Refining a nanobody against a Xanthomonadaceae AraC family regulator

The target is an AraC family transcriptional regulator from Xanthomonadaceae, possibly a single domain of it.

Target sequence: MRDALELAAVRVTGGYLRPQTLVDGYLRLQAWIDENGIERNTSLLLGMSMDDPDIVPLEDCRYDFACTVPATIKRESGIRRTQIPAAHWATLNCVGDISIVEDAWTHLFRDWLPTSGWQAAALPAIEIFHQRPEVIGWDRFDLDCCLPVVPLAVG

Starting nanobody, numbered sequentially along the chain: QVQLVESGGGLVQAGDSLRLSCAASGLTFSRRIMGWFRQAPGREREFVASISSTGRISYGTDSVKGRFAISRDNAKNTMYLQMNSLKPEDTAVYYCAAFPSLPRPPFFPYWGQGTQVTVSS

Folding the sequences together gives this model.
Amino acid sequence: MRDALELAAVRVTGGYLRPQTLVDGYLRLQAWIDENGIERNTSLLLGMSMDDPDIVPLEDCRYDFACTVPATIKRESGIRRTQIPAAHWATLNCVGDISIVEDAWTHLFRDWLPTSGWQAAALPAIEIFHQRPEVIGWDRFDLDCCLPVVPLAVG
Amino acid sequence: QVQLVESGGGLVQAGDSLRLSCAASGLTFSRRIMGWFRQAPGREREFVASISSTGRISYGTDSVKGRFAISRDNAKNTMYLQMNSLKPEDTAVYYCAAFPSLPRPPFFPYWGQGTQVTVSS
């Protein structure tokens, strides 16, 4: 169970097809963080996948880069504000290349979830980044894969 | 280790056809969204076509729709691009790409090395 998260977010559409738009969206968030004095060591950095790429065409898939914001940051601060409500999260830590991250999501969705007694919640799956891409590169990852879940309905 | 190897490129005349192949290894091909991109000199890499793990197809522009056909053979771990009625503006390096089919951040797909297609007038 994780508490609700108050977020500042930048949305990227079609990032699978135009990876530079992912970099640009990330840099917009980072510039906003700098301009607004968000303390990075006390704020979470997140990625949120809004669409299933096997269902939604790649050019239409939405992805948000986001950070948590303290209550002292004004809502009219020049960036989109959103919230993730309190939820249960099934979590795996990943350190490595993209294959490690892909294996973690496969495990959560295909191996763990079907026998867990849980079902996927109607919330985006998120990644919580522990290292920034400009430090470790865009092809390396140090993050948590977080699947939002609710108990299976029992009659 | 993931490898994507394109083949079938070459020099052809306007109006000709070519069939590109992308052989994949080191991944579970049947679970991948596969795609073709191309890059002409001095231009950004552009999306050509994709095919989902369930066979759903998208094309990047109207200029390729109806002339190009993407397909896949899961038994051979191979994706294809049939290119008909080729035009000089189709001249580019063609790349295959492999994307995950699960919801996750759209960080960089696996890319092939590319195969050159040159269409003379």

The structures and binding effects described here are all computed predictions, not measurements.

What does F108Y do in the nanobody's CDR3 loop? Predicted binding is essentially unchanged. Tyrosine rests against the target's Pro19 and Trp138 just as phenylalanine does, and its added hydroxyl finds no hydrogen-bond partner. The starting design remains the baseline.

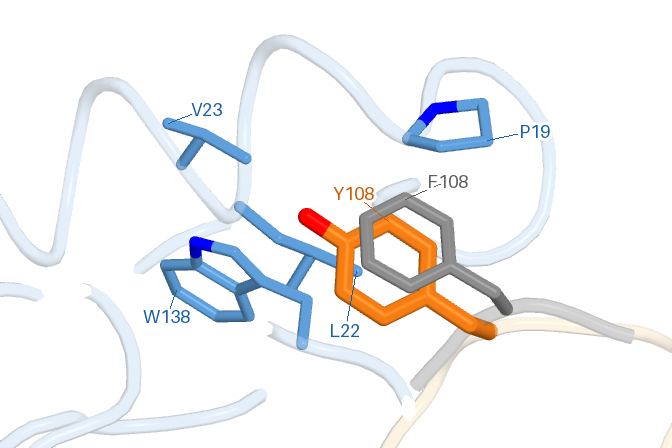
F108Y beside the target's Pro19 and Trp138, with the old side chain gray, the new one orange and target residues blue. Throughout, dashed lines are the polar contacts of just the one model drawn; the description keeps to bonds found in a majority of the models.

How about S50V + R104L, in CDR2 and CDR3? This variant also ranks about level, so neither mutation is kept. Val50 fits against the target's Leu58, which serine only grazes. Leu104 preserves arginine's backbone hydrogen bonds to the target's Tyr16 and Ser49 and still leans on Trp105, while trading Ile98 for Glu102.

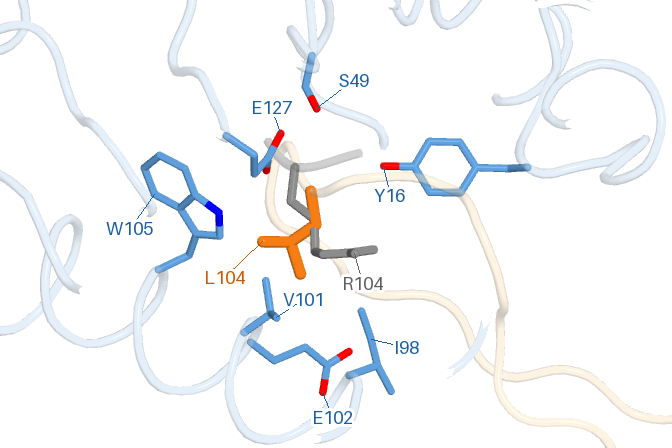
R104L among the target's Tyr16, Ser49, Ile98, Glu102 and Trp105.

What happens with R104S? Predicted binding is greatly improved, and this becomes the baseline. Serine gives up arginine's packing on the target's Ile98 and Trp105, retaining only the backbone hydrogen bond to Ser49. The gains come nearby: the nanobody's Pro100 now meets the target's Ile98, and its Ser101 hydrogen-bonds to the target's Glu102. A small side chain probably lets the rest of the loop settle against this helix.

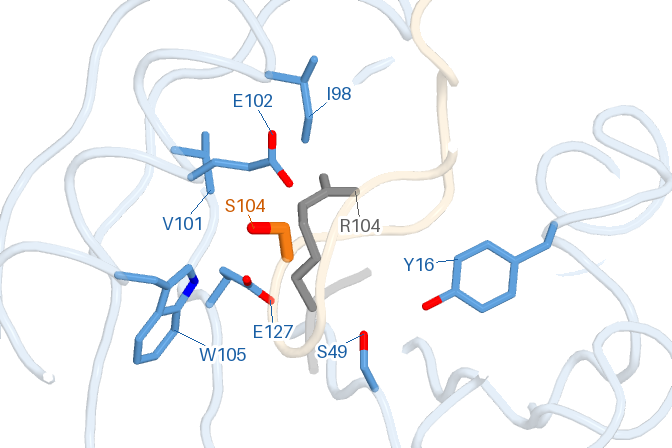
R104S with the target's Ser49, Ile98, Glu102 and Trp105.

Where does R32H + P100G leave the design? It is a poorer predicted binder and is set aside. In CDR1, Arg32's salt bridge to the target's Glu102 becomes a hydrogen bond from histidine, which is usually uncharged. Gly100 loses proline's contact with the target's Ile98, and the nanobody's Ser101 lets go of Glu102. Lost charge pairing, a floppier loop or both could be responsible.

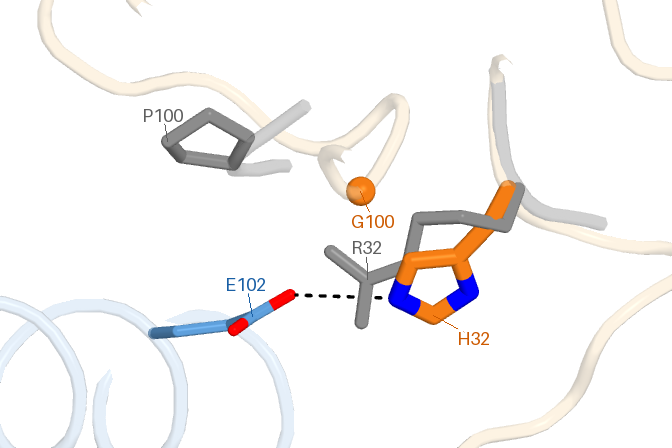
P100G + R32H near the target's Glu102, with the old binder overlaid on the new pose.

Does Y110I, at the end of CDR3, make a difference? Predicted binding hardly moves, and the baseline stands. Tyr110 lies against the target's Ile98, Ser99 and Glu102 and hydrogen-bonds to the last, whereas isoleucine merely brushes Ile98. Those contacts seem dispensable, or are offset by new ones, such as the nanobody's Phe108 meeting the target's Pro19.

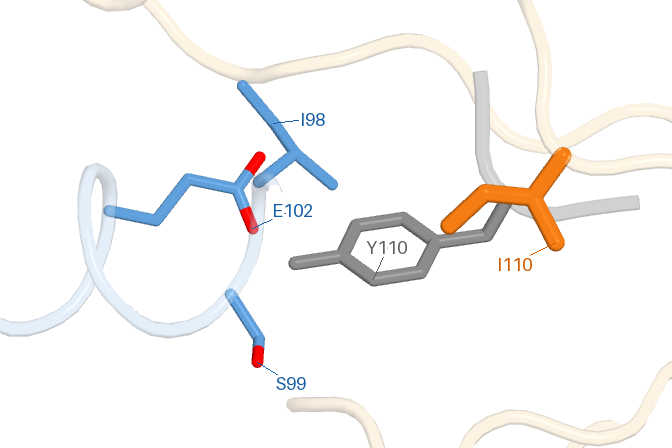
Y110I next to the target's Ile98, Ser99 and Glu102.

What comes of F99L + F107L, both in CDR3? The variant ranks far lower and is dropped. Leu99 still reaches the target's Tyr16 and Leu58. Phe107, however, sits in a largely aromatic pocket formed by the target's Leu22, Tyr63, Phe65, Phe129, Trp138 and Phe141, and leucine loses touch with Tyr63, Phe65 and Phe129. An underfilled pocket is the likely cause, though neither mutation is tested alone.

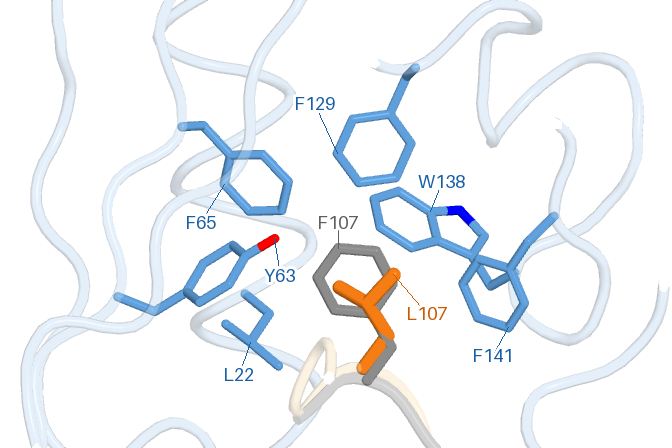
F107L among the target's Leu22, Tyr63, Phe65, Phe129, Trp138 and Phe141.

How does S104F fare? Predicted binding is sharply reduced, so serine stays. Phenylalanine itself touches much more of the target, including Ile98, Val101, Glu102 and Trp105. But its neighbors pay: the nanobody's Pro100 leaves the target's Ile98, and its Leu102 and Pro103 both lose the target's Ser49. Bulk here seems to displace the surrounding loop.

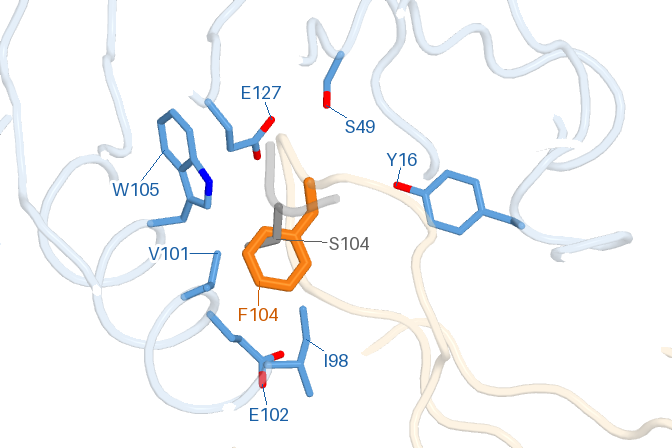
S104F with the target's Ile98, Val101, Glu102 and Trp105.

And S50D + Y110F? The result is a much poorer predicted binder, and both mutations are discarded. Asp50 sets a negative charge against the target's hydrophobic Leu58. Phe110 keeps the target's Ile98 but, lacking a hydroxyl, cannot hydrogen-bond to Glu102. Since Y110I loses that bond at no evident cost, suspicion falls more on the aspartate.

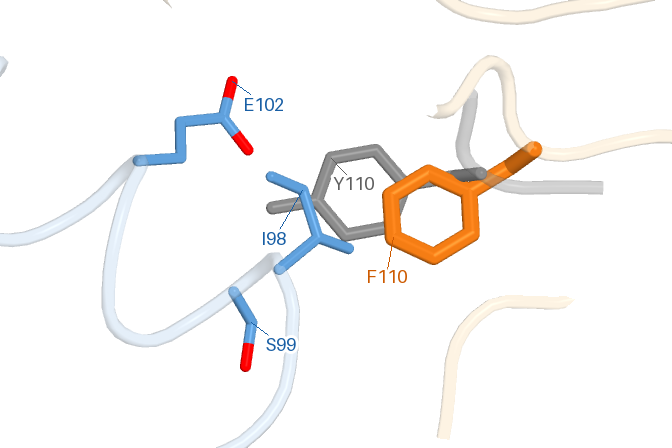
Y110F beside the target's Ile98, Ser99 and Glu102.

What is the effect of I33W + P103V, in CDR1 and CDR3? Predicted binding is greatly reduced, and the baseline holds. Ile33 nestles against the target's Pro53 and Asp54, while the larger tryptophan meets Leu58 instead, and the nanobody's Ser53 loses its backbone hydrogen bond to Asp54. Val103 retains most of proline's contacts but misses the target's Ala125. Either mutation could contribute.

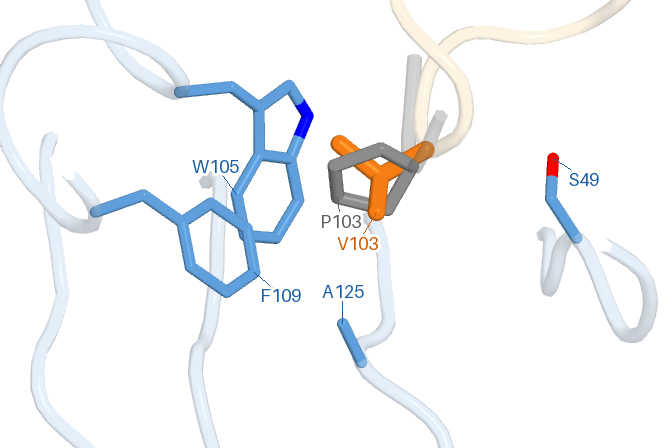
P103V near the target's Ser49, Trp105, Phe109 and Ala125.

How does the design respond to R56N + L102F? Predicted binding is improved, making this the new baseline. In CDR2, Asn56 gives up arginine's hydrogen bond to the backbone of the target's Asp54. In CDR3, Phe102 keeps leucine's contacts with the target's Ser49, Asp51 and Asp52 and extends to Pro53. A broad ring plausibly covers this stretch better, but the credit belongs to the pair.

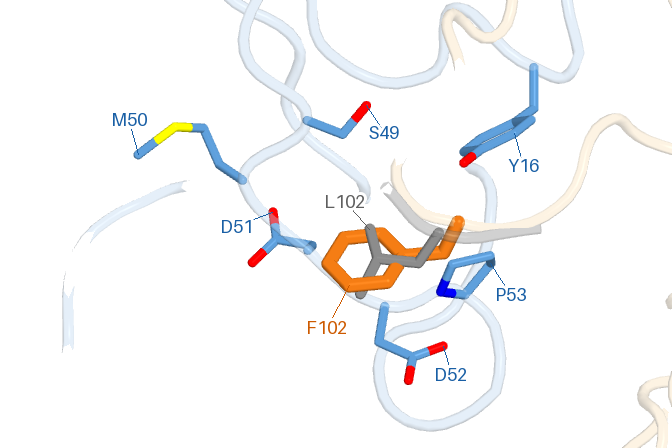
L102F alongside the target's Ser49, Asp51, Asp52 and Pro53.

What does I33Y do on its own? It ranks lower and is not carried forward. Tyrosine keeps the target's Pro53 but exchanges Asp54 for Leu58, and farther off the nanobody's Tyr110 loses the target's Glu102. Taken with the tryptophan variant, this suggests that a large ring fits here less well than compact isoleucine.

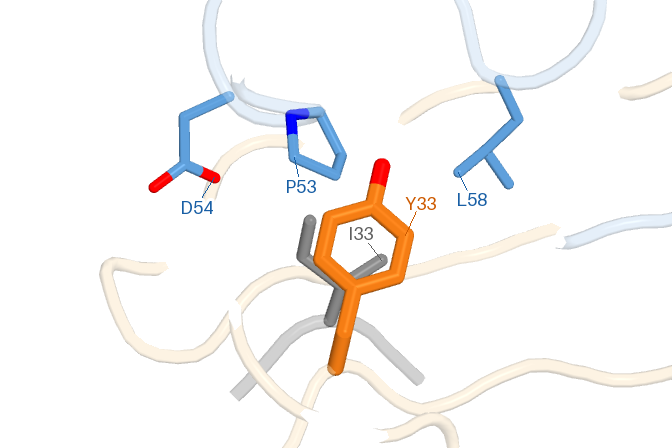
I33Y with the target's Pro53, Asp54 and Leu58.

What about S53L + F99M? Predicted binding is reduced, leaving the baseline in place. Leu53 loses serine's hydrogen bonds to the target's Asp54, although the nanobody's Ser52 and Thr54 step in to bond with that aspartate. Met99 holds on to the target's Tyr16 and Leu58 but not Leu17. Both polar and hydrophobic contacts change, so the cause cannot be pinned on one.

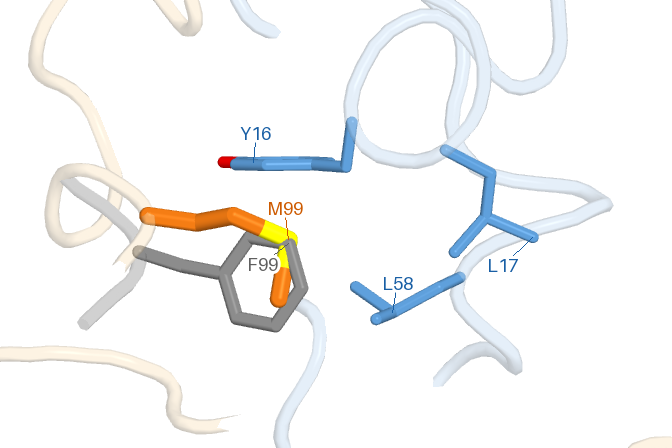
F99M against the target's Tyr16, Leu17 and Leu58.

How does S104D + Y110F turn out? This is a poorer predicted binder, and it is left behind. Asp104 keeps the backbone bond to the target's Ser49 but brings a negative charge close to the target's Glu102. The nanobody's Ser101 loses its backbone bond to that glutamate, and Phe110 loses tyrosine's bond to it too. Repulsion is a reasonable explanation, though the aspartate is not tested alone.

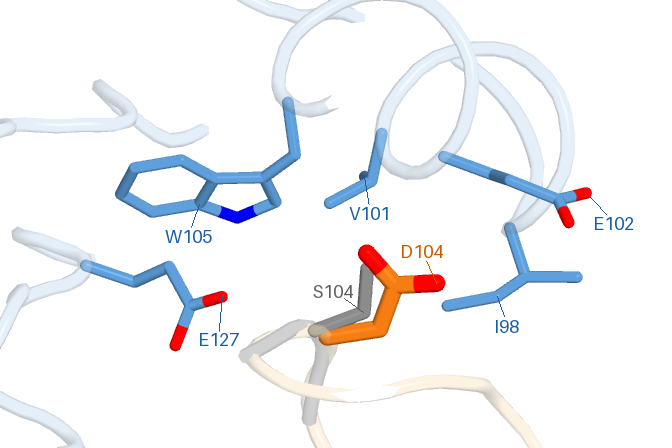
S104D near the target's Ile98, Glu102 and Trp105.

What follows from P103N + F108P, both in CDR3? The variant ranks higher and takes over as the baseline. Asn103 touches only the target's Trp105, giving up Ser49, Phe109 and Ala125. Pro108 keeps phenylalanine's contact with the target's Asp139 and adds Ile98 and Phe141, while the nanobody's Pro105 also reaches Ile98. Relocating a rigid proline may shape the loop better for this hydrophobic patch, but the two effects cannot be separated.

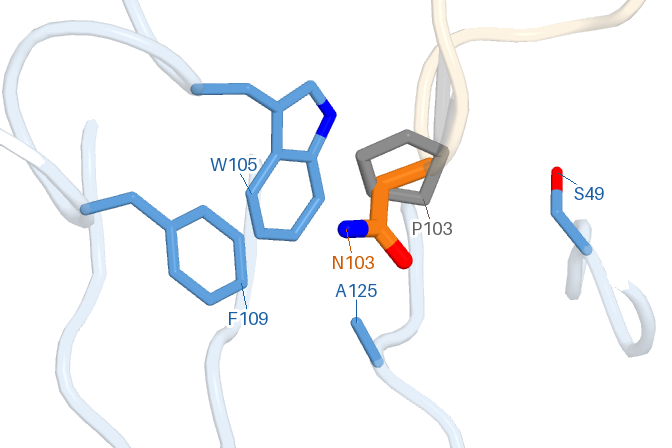
P103N with the target's Ser49, Trp105, Phe109 and Ala125.

What does F99M + P106L bring? Predicted binding is heavily reduced, so neither is adopted. Met99 now touches only the target's Leu58. Leu106 leaves proline's spot against the target's Tyr16 and Leu22 for Phe65, Phe129 and Trp138, in the pocket used by the nanobody's Phe107. The whole pose shifts, and the nanobody's Phe102 loses the target's Ser49. The proline may help hold the loop in register, though Met99 could share the blame.

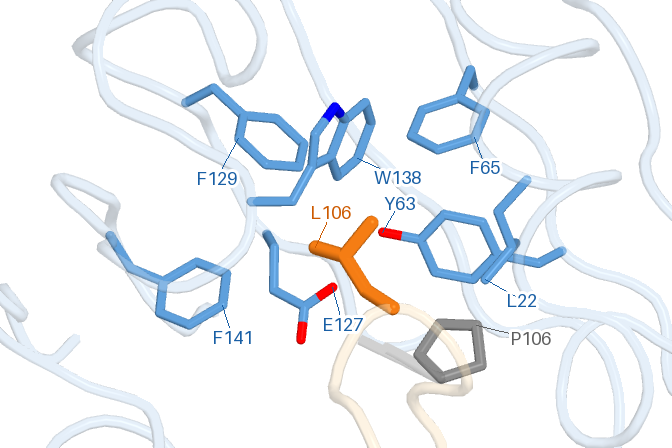
P106L among the target's Leu22, Tyr63, Phe65, Phe129 and Trp138.

The best design overall carries R56N + L102F + P103N + R104S + F108P. It is a far better predicted binder than the starting nanobody, and its interface is modelled with confidence.

Final sequence: QVQLVESGGGLVQAGDSLRLSCAASGLTFSRRIMGWFRQAPGREREFVASISSTGNISYGTDSVKGRFAISRDNAKNTMYLQMNSLKPEDTAVYYCAAFPSFNSPPFPPYWGQGTQVTVSS

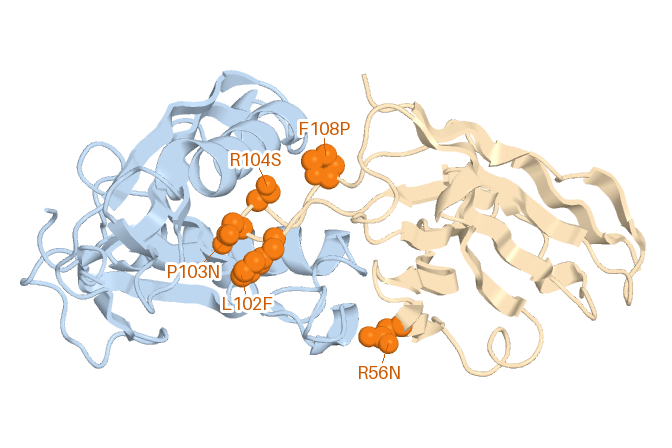
The whole final complex, with the target pale blue, the binder pale orange and side chains that differ from the start as orange spheres.

So what does this target want from a binder? The predictions favor a CDR3 that fills its hydrophobic pocket, with the nanobody's Phe107 against the target's Leu22, Tyr63, Phe65, Trp138 and Phe141, flanked by prolines at 105, 106 and 108. They also favor aromatic rings at binder position 99, on the target's Tyr16, Leu17 and Leu58, and at 102, along the target's Ser49 to Pro53. Much of this evidence comes from paired mutations. The framework's Phe37 and Phe47 also cover the target's Leu17, but are never varied.

The clearest preference is for a small, uncharged residue at binder position 104. Serine there appears to leave room for the nanobody's Pro100 to meet the target's Ile98 and for its Ser101 to bond with Glu102. The best design also pairs that glutamate with the nanobody's Arg32, and meets the target's Asp54 with a hydrogen-bonding Ser53 and a compact Ile33.

The predictions argue against bulk at binder position 104 and large rings at 33. More tentatively, they disfavor negative charge near the target's Glu102 or Leu58, and replacing the nanobody's Phe99, Pro100, Pro106 or Phe107. A side chain that touches more of this target is not necessarily better if it costs its neighbors their contacts.